Designing a minibinder against an NFACT RNA-binding domain

The surface this binder covers belongs to an NFACT RNA-binding domain-containing protein from Harpellales, possibly a single domain of that protein. It combines a partly nonpolar patch of strands, a neighboring proline-bearing loop, and an acidic C-terminal stretch dotted with phenylalanines. The binder has 65 residues, most of them in three helices.

Target sequence: MVYYYTSTKTDPPSVVYMGKDKYENEDLIKHGRDQDIWFHVDNLSSAHVYLRMNEGMVWDNLPEELLEDLAQLVKANSIEGNKKDNITVIYTPWSNLFKNAGMATGQVSFKSRNKVKKVFVKTKTNSIVNRLNKTKVESYDYVFSKANMKSNKKVENDLFDDDDDNYPGGNDFDDFF

Starting binder: MKKRKRTKKEKAVRVLKRFLRYLRENPDASEEGIELFMNARKMVKYGLAEEWMVKGMIKNYLDNQ

Structure prediction before any mutation:
Amino acid sequence: MVYYYTSTKTDPPSVVYMGKDKYENEDLIKHGRDQDIWFHVDNLSSAHVYLRMNEGMVWDNLPEELLEDLAQLVKANSIEGNKKDNITVIYTPWSNLFKNAGMATGQVSFKSRNKVKKVFVKTKTNSIVNRLNKTKVESYDYVFSKANMKSNKKVENDLFDDDDDNYPGGNDFDDFF
Amino acid sequence: MKKRKRTKKEKAVRVLKRFLRYLRENPDASEEGIELFMNARKMVKYGLAEEWMVKGMIKNYLDNQ
Repeated sequence: MVYYYTSTKTDPPSVVYMGKDKYENEDLIKHGRDQDIWFHVDNLSSAHVYLRMNEGMVWDNLPEELLEDLAQLVKANSIEGNKKDNITVIYTPWSNLFKNAGMATGQVSFKSRNKVKKVFVKTKTNSIVNRLNKTKVESYDYVFSKANMKSNKKVENDLFDDDDDNYPGGNDFDDFF
Repeated sequence: MKKRKRTKKEKAVRVLKRFLRYLRENPDASEEGIELFMNARKMVKYGLAEEWMVKGMIKNYLDNQ
């Protein structure tokens, strides 16, 4: 299960994703992309959080409010880090992560320490964490789970009704954007 | 009649069009719902979101009404 969040501190919004446990973190390391930036609490266990940079972003000069969103989310997703004030969050391009067969599950190191940056988080900012949590999407197929769920909202059924995958075509798509 | 499969963008746009219809048919829909539609549309346009993500964003909105 991968958690996805959206930050509206950029336009278009930025996608953020996170592994739920150390086993998911292993999969995310394998399937990262060059535009992905890895975030983690320094010197503590935490979720592995990735920013997927939009076109034109530079990893070492992220918009300040976006960086704050990422740092707060990472802090909130560390059992010990969430409880502490004055923690450091580190970040680096996904391509700078180093992982080999001898390393523990969820453990990473860096190809170059010069490509690792830090951001300080004095205290938890609940308004940021709450805003991001409202955007959280799990990579679980809601269509698949509906065979086992009771629907309490007619609107959800109408919106998520699974029609035939075949489509006769038309100009609905061309005019939408 | 020849049928073709929808592209990933077409699938996401279909969900967004249904959500837009919902917003127009529900005058009590919050400004938050309109903002969600506009943001999700941009994300789909630029290839940042697929159908599953758009469905999840809409479900979160509906669950919080």

At the start, the binder's second and third helices and the loop between them cover target Tyr4, Thr6, Pro12, Pro13, Val15 and Val137, while its first helix lies along the C-terminal stretch. Every structure and outcome here is a model's prediction, and none is a laboratory measurement. Each round makes changes to the baseline, the best design up to that point.

Round 1. N60S is predicted to impair binding. In the third helix, binder Asn60 hydrogen-bonds to the backbone of target Lys136. The shorter serine bonds to the backbone of Lys134 instead, and the binder shifts, losing packing against target Val155 and Tyr167. The amide's reach may suit this stretch of backbone better, and Asn60 stays.

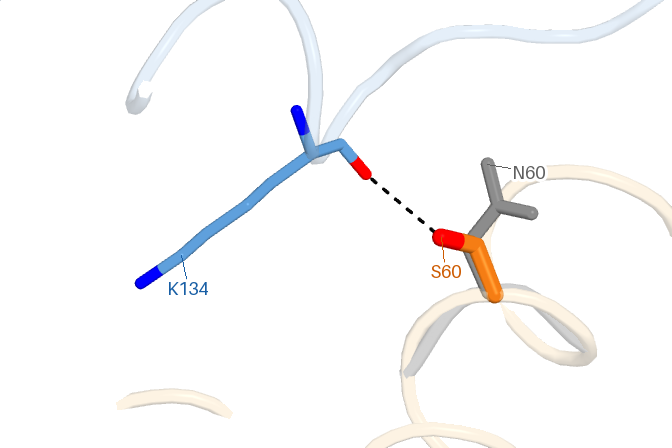
N60S near target Lys134, with the old binder laid onto the new pose, the old side chain in gray, the new one in orange and target residues in blue. Throughout, dashed lines are the polar contacts of just the one model drawn; only those that persist from model to model count as bonds in the text.

Round 2. L48I is expected to help. Binder position 48, in the loop between the second and third helices, rests against target Pro12 and Asn54 with either side chain. The contacts therefore do not explain the gain, though isoleucine, which branches closer to the backbone, may fit more snugly. Ile48 enters the baseline.

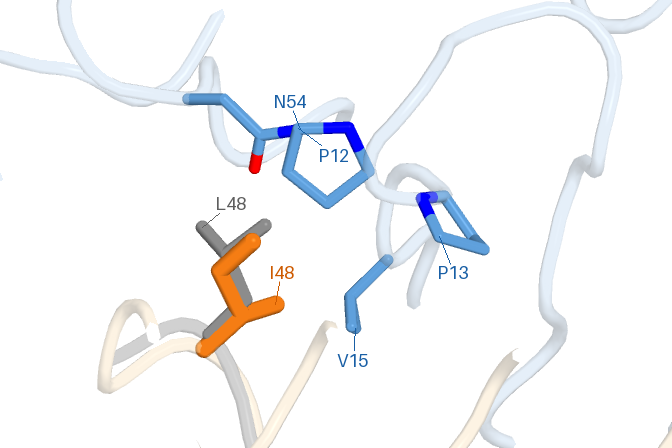
L48I with target Pro12, Pro13, Val15 and Asn54.

Round 3. G56V is predicted to be highly damaging. Gly56, in the binder's third helix, only grazes target Val137, whereas valine presses against both Val137 and Phe144. Elsewhere, the salt bridge from binder Arg14 to target Asp162 disappears. Added contact need not mean a better fit: glycine probably lets the helix lie close to the target, where a branched side chain would crowd it. The change is dropped.

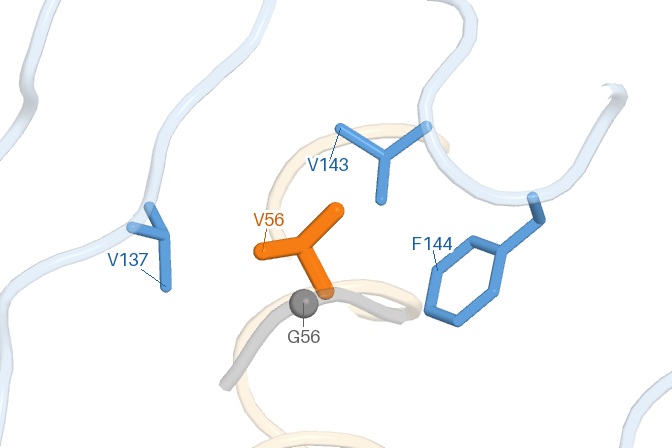
G56V with target Val137, Val143 and Phe144.

Round 4. With K9R, R18K and K55E together, predicted binding is stronger. The binder repositions, and in its first helix Arg9 lies against target Met149, where Lys9 lay against Phe173. Lys18 gives up the arginine's contact with target Leu159 and its hydrogen bond to the Asp158 backbone. In the third helix, Glu55 loses the lysine's contact with target Phe160. These losses offer no clear reason for the gain, and no single change can be credited. All three are carried forward.

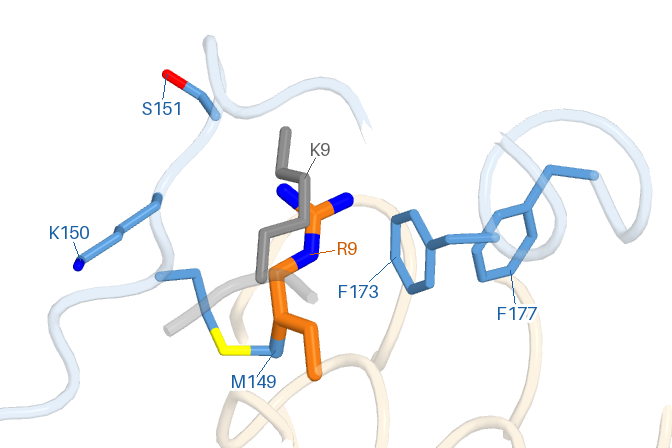
K9R with target Met149, Lys150, Ser151, Phe173 and Phe177.

Round 5. K18R and I48P are expected to hurt severely. The model finds no reliable placement for the binder, so the new contacts are unknown. In the baseline, binder Lys18 has no lasting partner, while Ile48 nestles against target Pro12, Val15 and Asn54. Since Arg18 was present in earlier designs that did dock, suspicion falls on proline, which could distort the loop. Neither change is kept.

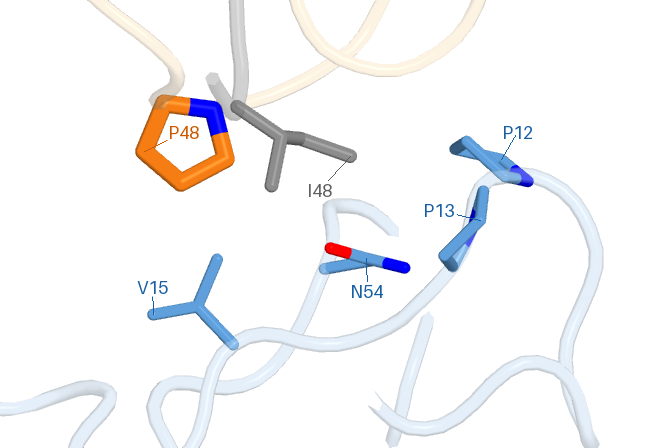
I48P with target Pro12, Pro13, Val15 and Asn54.

Round 6. The combination of E10M, R14F and I48R is predicted to impair binding greatly. Neither Met10 nor Phe14, both in the binder's first helix, engages the target, and the faint contact of Arg14 with target Asp164 is gone. In the shifted pose, Arg48 merely brushes target Val15, Met53, Asn54 and Glu55, and leaves Pro12. A long, charged side chain plausibly fits this largely nonpolar site poorly, although the other changes may contribute. The baseline stands.

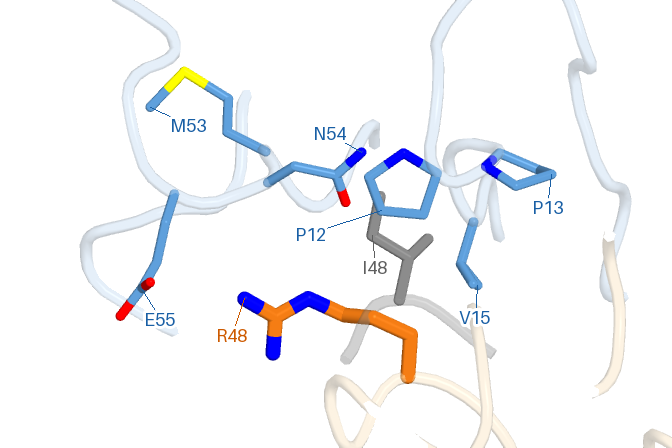
I48R with target Pro12, Pro13, Val15, Met53, Asn54 and Glu55.

Round 7. Predicted binding is weaker with R9N, K42R and Y46W. On the binder's second helix, Arg42 preserves the lysine's salt bridge to target Asp11, and Trp46 rests on Pro12 as the tyrosine did. The clearest loss is at binder position 9, where the short asparagine no longer reaches target Met149. That may account for the result, but the pose also moves and the larger residues at 42 and 46 could share the cost. All three are discarded.

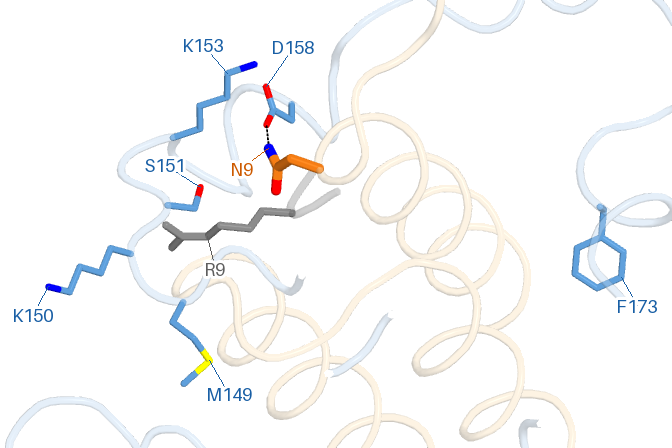
R9N with target Met149, Lys150, Ser151, Lys153, Asp158 and Phe173.

Round 8. A49L is predicted to be damaging. Ala49, next to Ile48 in the binder's loop, has no steady partner, and leucine gains only a glancing touch on target Val15. The binder moves and picks up contacts with target Pro12, Phe160 and Phe173, but its Trp52 leaves Val137 and its Asn60 loses the bond to Lys136. The extra bulk seems to push the third helix out of place, so alanine remains.

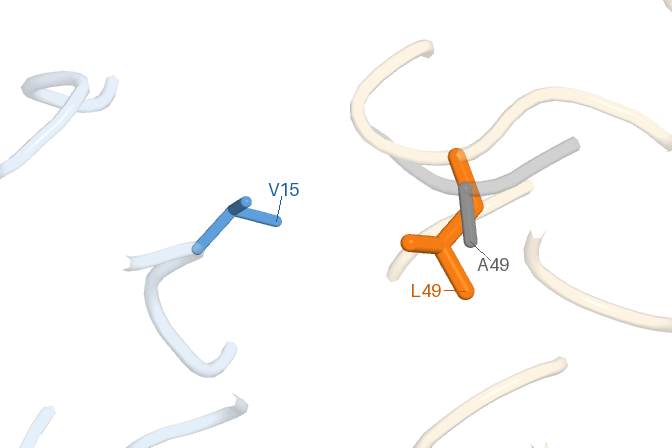
A49L with target Val15.

Round 9. Predicted binding is far weaker with W52V. Trp52, in the binder's third helix, spreads its ring over target Tyr4, Val137 and Ser139, while valine scarcely reaches Ser139. The binder shifts, and its Asn60 again loses the bond to target Lys136. Because this change is made alone, it is good evidence that the broad indole ring anchors the helix on the strands. Trp52 is retained.

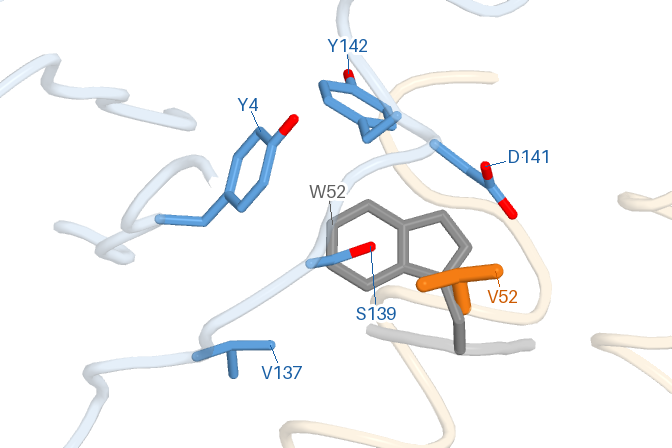
W52V with target Tyr4, Val137, Ser139, Asp141 and Tyr142.

Round 10. M1L, R4V and K11N are predicted to be tolerated, with little net effect. These positions, in the binder's N-terminal loop and first helix, hold no steady contact before or after. A shift in pose brings binder Leu20 and Phe37 against target Tyr167, without evident benefit. The baseline is unchanged.

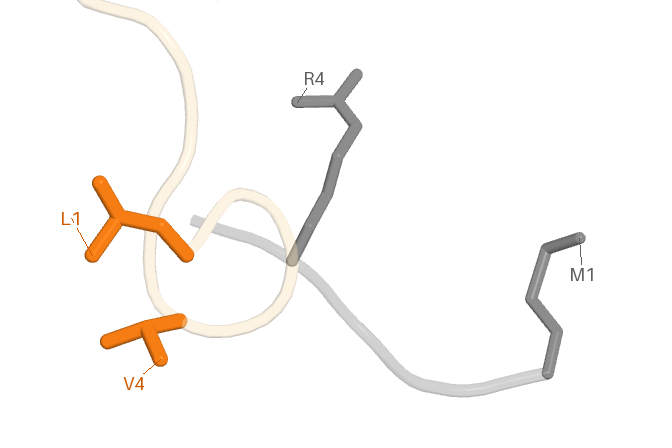
R4V and M1L, with the old binder laid onto the new pose and no target residue close enough to be drawn.

Round 11. Together, R4K and I48E are expected to hurt a great deal. Binder position 4 stays clear of the target. Glu48 keeps the contact with target Pro12 but loses Val15 and Asn54 as the pose changes. Position 4 accepted valine in round 10, so the likelier cause is glutamate, whose carboxylate is costly to shield from water against nonpolar groups. Both changes are set aside.

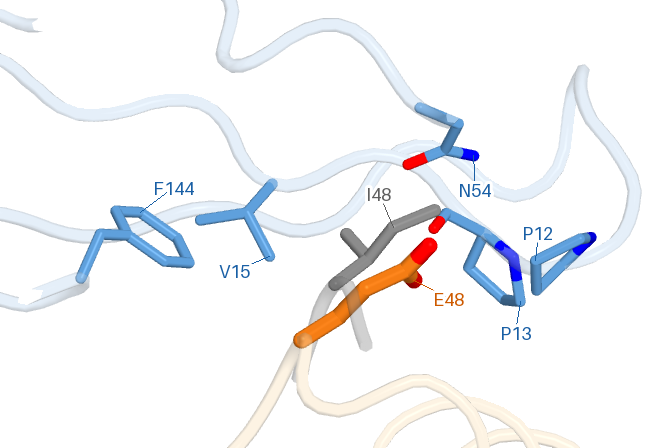
I48E with target Pro12, Pro13, Val15, Asn54 and Phe144.

Round 12. K3L leaves predicted binding about the same. Lys3, in the binder's N-terminal loop, has no regular partner, while leucine settles against target Asp165 in a shifted pose. A nonpolar side chain probably gains little beside an acidic residue, and the change is not adopted.

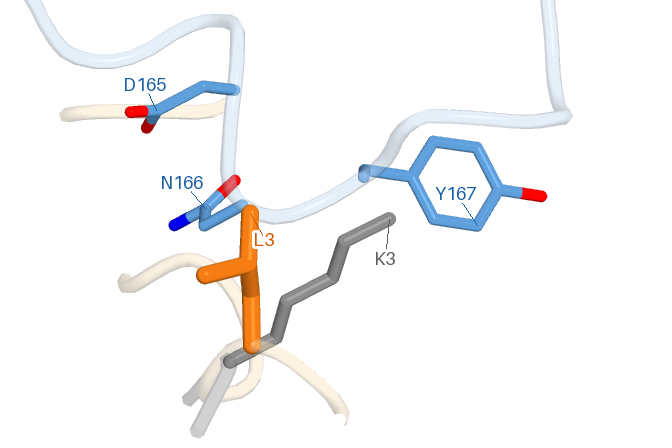
K3L with target Asp165, Asn166 and Tyr167, the old binder laid onto the new pose.

Round 13. M57L with D63N is predicted to be advantageous. Both lie in the binder's third helix. Met57 only skims target Thr6 and Val137, whereas Leu57 packs against Thr135, and in the adjusted pose binder Trp52 also reaches target Asp141. Position 63 makes no steady contact either way, though asparagine removes a negative charge that lay near target Glu156 in the starting design. Better packing, reduced repulsion or both could be responsible. The pair joins the baseline.

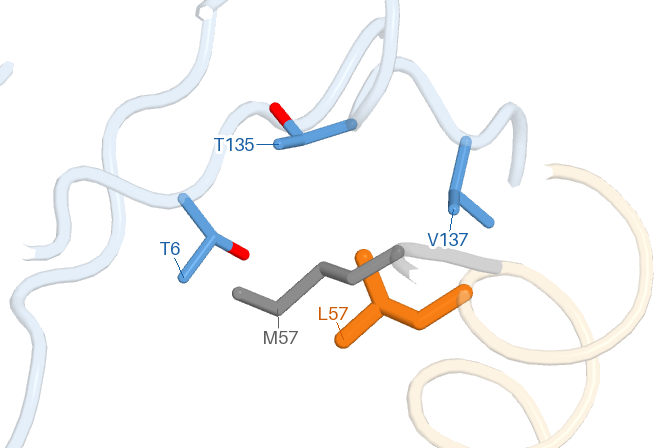
M57L with target Thr6, Thr135 and Val137.

Round 14. L20E is predicted to be neutral. Leu20, in the binder's first helix, has no lasting contact, and glutamate only brushes target Phe176 after the binder shifts. The position seems peripheral to the interface, and leucine stays.

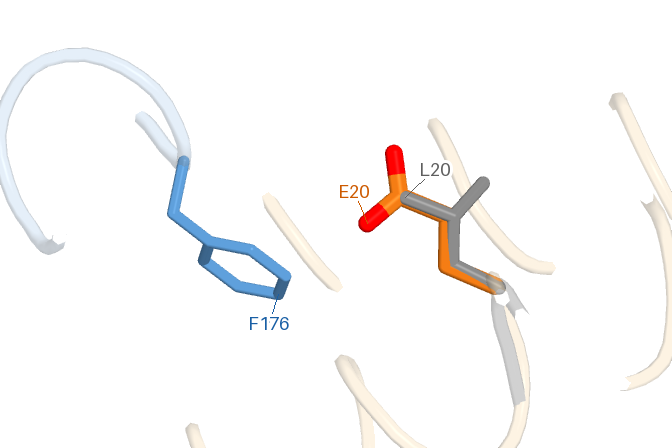
L20E with target Phe176, the old binder laid onto the new pose.

Round 15. R14V, M43F and K45Y are predicted to impair binding sharply. Binder position 14 makes no steady contact with either side chain. On the second helix, Phe43 keeps the methionine's contacts with target Thr6 and Pro13 and adds Val15, while Tyr45 lies against Glu156 rather than Phe160. The binder moves, and its Ile48 loses target Asn54. The rigid rings may fit less well than the flexible chains they replace, but the three effects cannot be separated. None is kept.

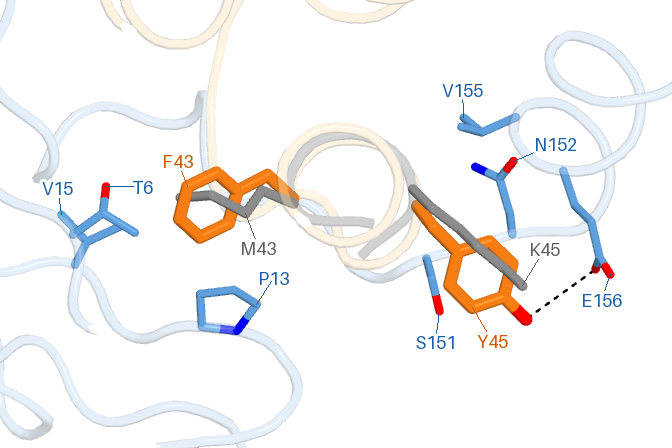
M43F and K45Y with target Thr6, Pro13, Val15, Ser151, Asn152, Val155 and Glu156.

The best design is the baseline from round 13, which carries K9R, R18K, L48I, K55E, M57L and D63N. Its predicted binding is far stronger than that of the starting design, and its interface is modelled with confidence.

Final binder: MKKRKRTKREKAVRVLKKFLRYLRENPDASEEGIELFMNARKMVKYGIAEEWMVEGLIKNYLNNQ

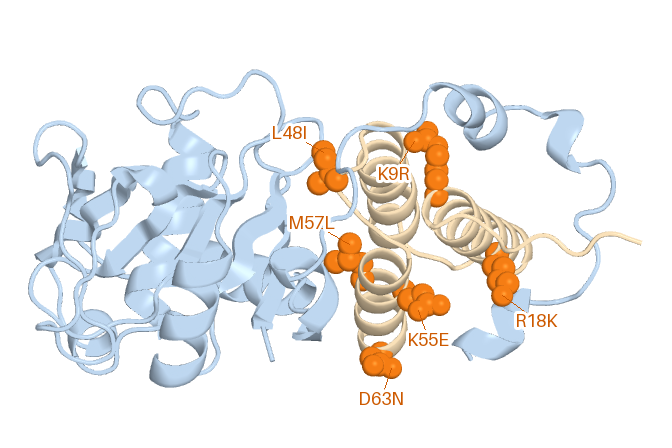
The final complex, with the target in pale blue, the binder in pale orange and the side chains that differ from the start as orange spheres.

The predictions favor a binder seated on the target's strands and proline-bearing loop. They call for a broad aromatic ring at binder position 52, over target Tyr4, Val137, Ser139 and Asp141, and a compact aliphatic residue at 48, against Pro12, Val15 and Asn54, where isoleucine does best among those tried. Asparagine is preferred to serine at 60, where it bonds to the backbone of target Lys134 and Lys136. Binder Leu57 on target Thr135 is favored as a pair with Asn63.

Around this core, the final model places binder Met43 and Met53 on the strands, Tyr46 on target Pro12, and the positive charge of Lys42 against target Asp11, though no round isolates their contributions. Long basic side chains face the acidic C-terminal stretch: binder Arg9 meets Val155 and Glu156, Lys17 pairs with Asp164, and Arg41 and Lys45 lie on Phe160. Contacts with this stretch vary between models and deserve less trust.

The predictions argue against added bulk at binder positions 49 and 56 and against a small residue at 52. From combined changes, they also caution against charge or proline at 48, and against aromatic rings at 43 and 45. The changes tolerated near the binder's N-terminus and at positions 11 and 20 bring no predicted gain.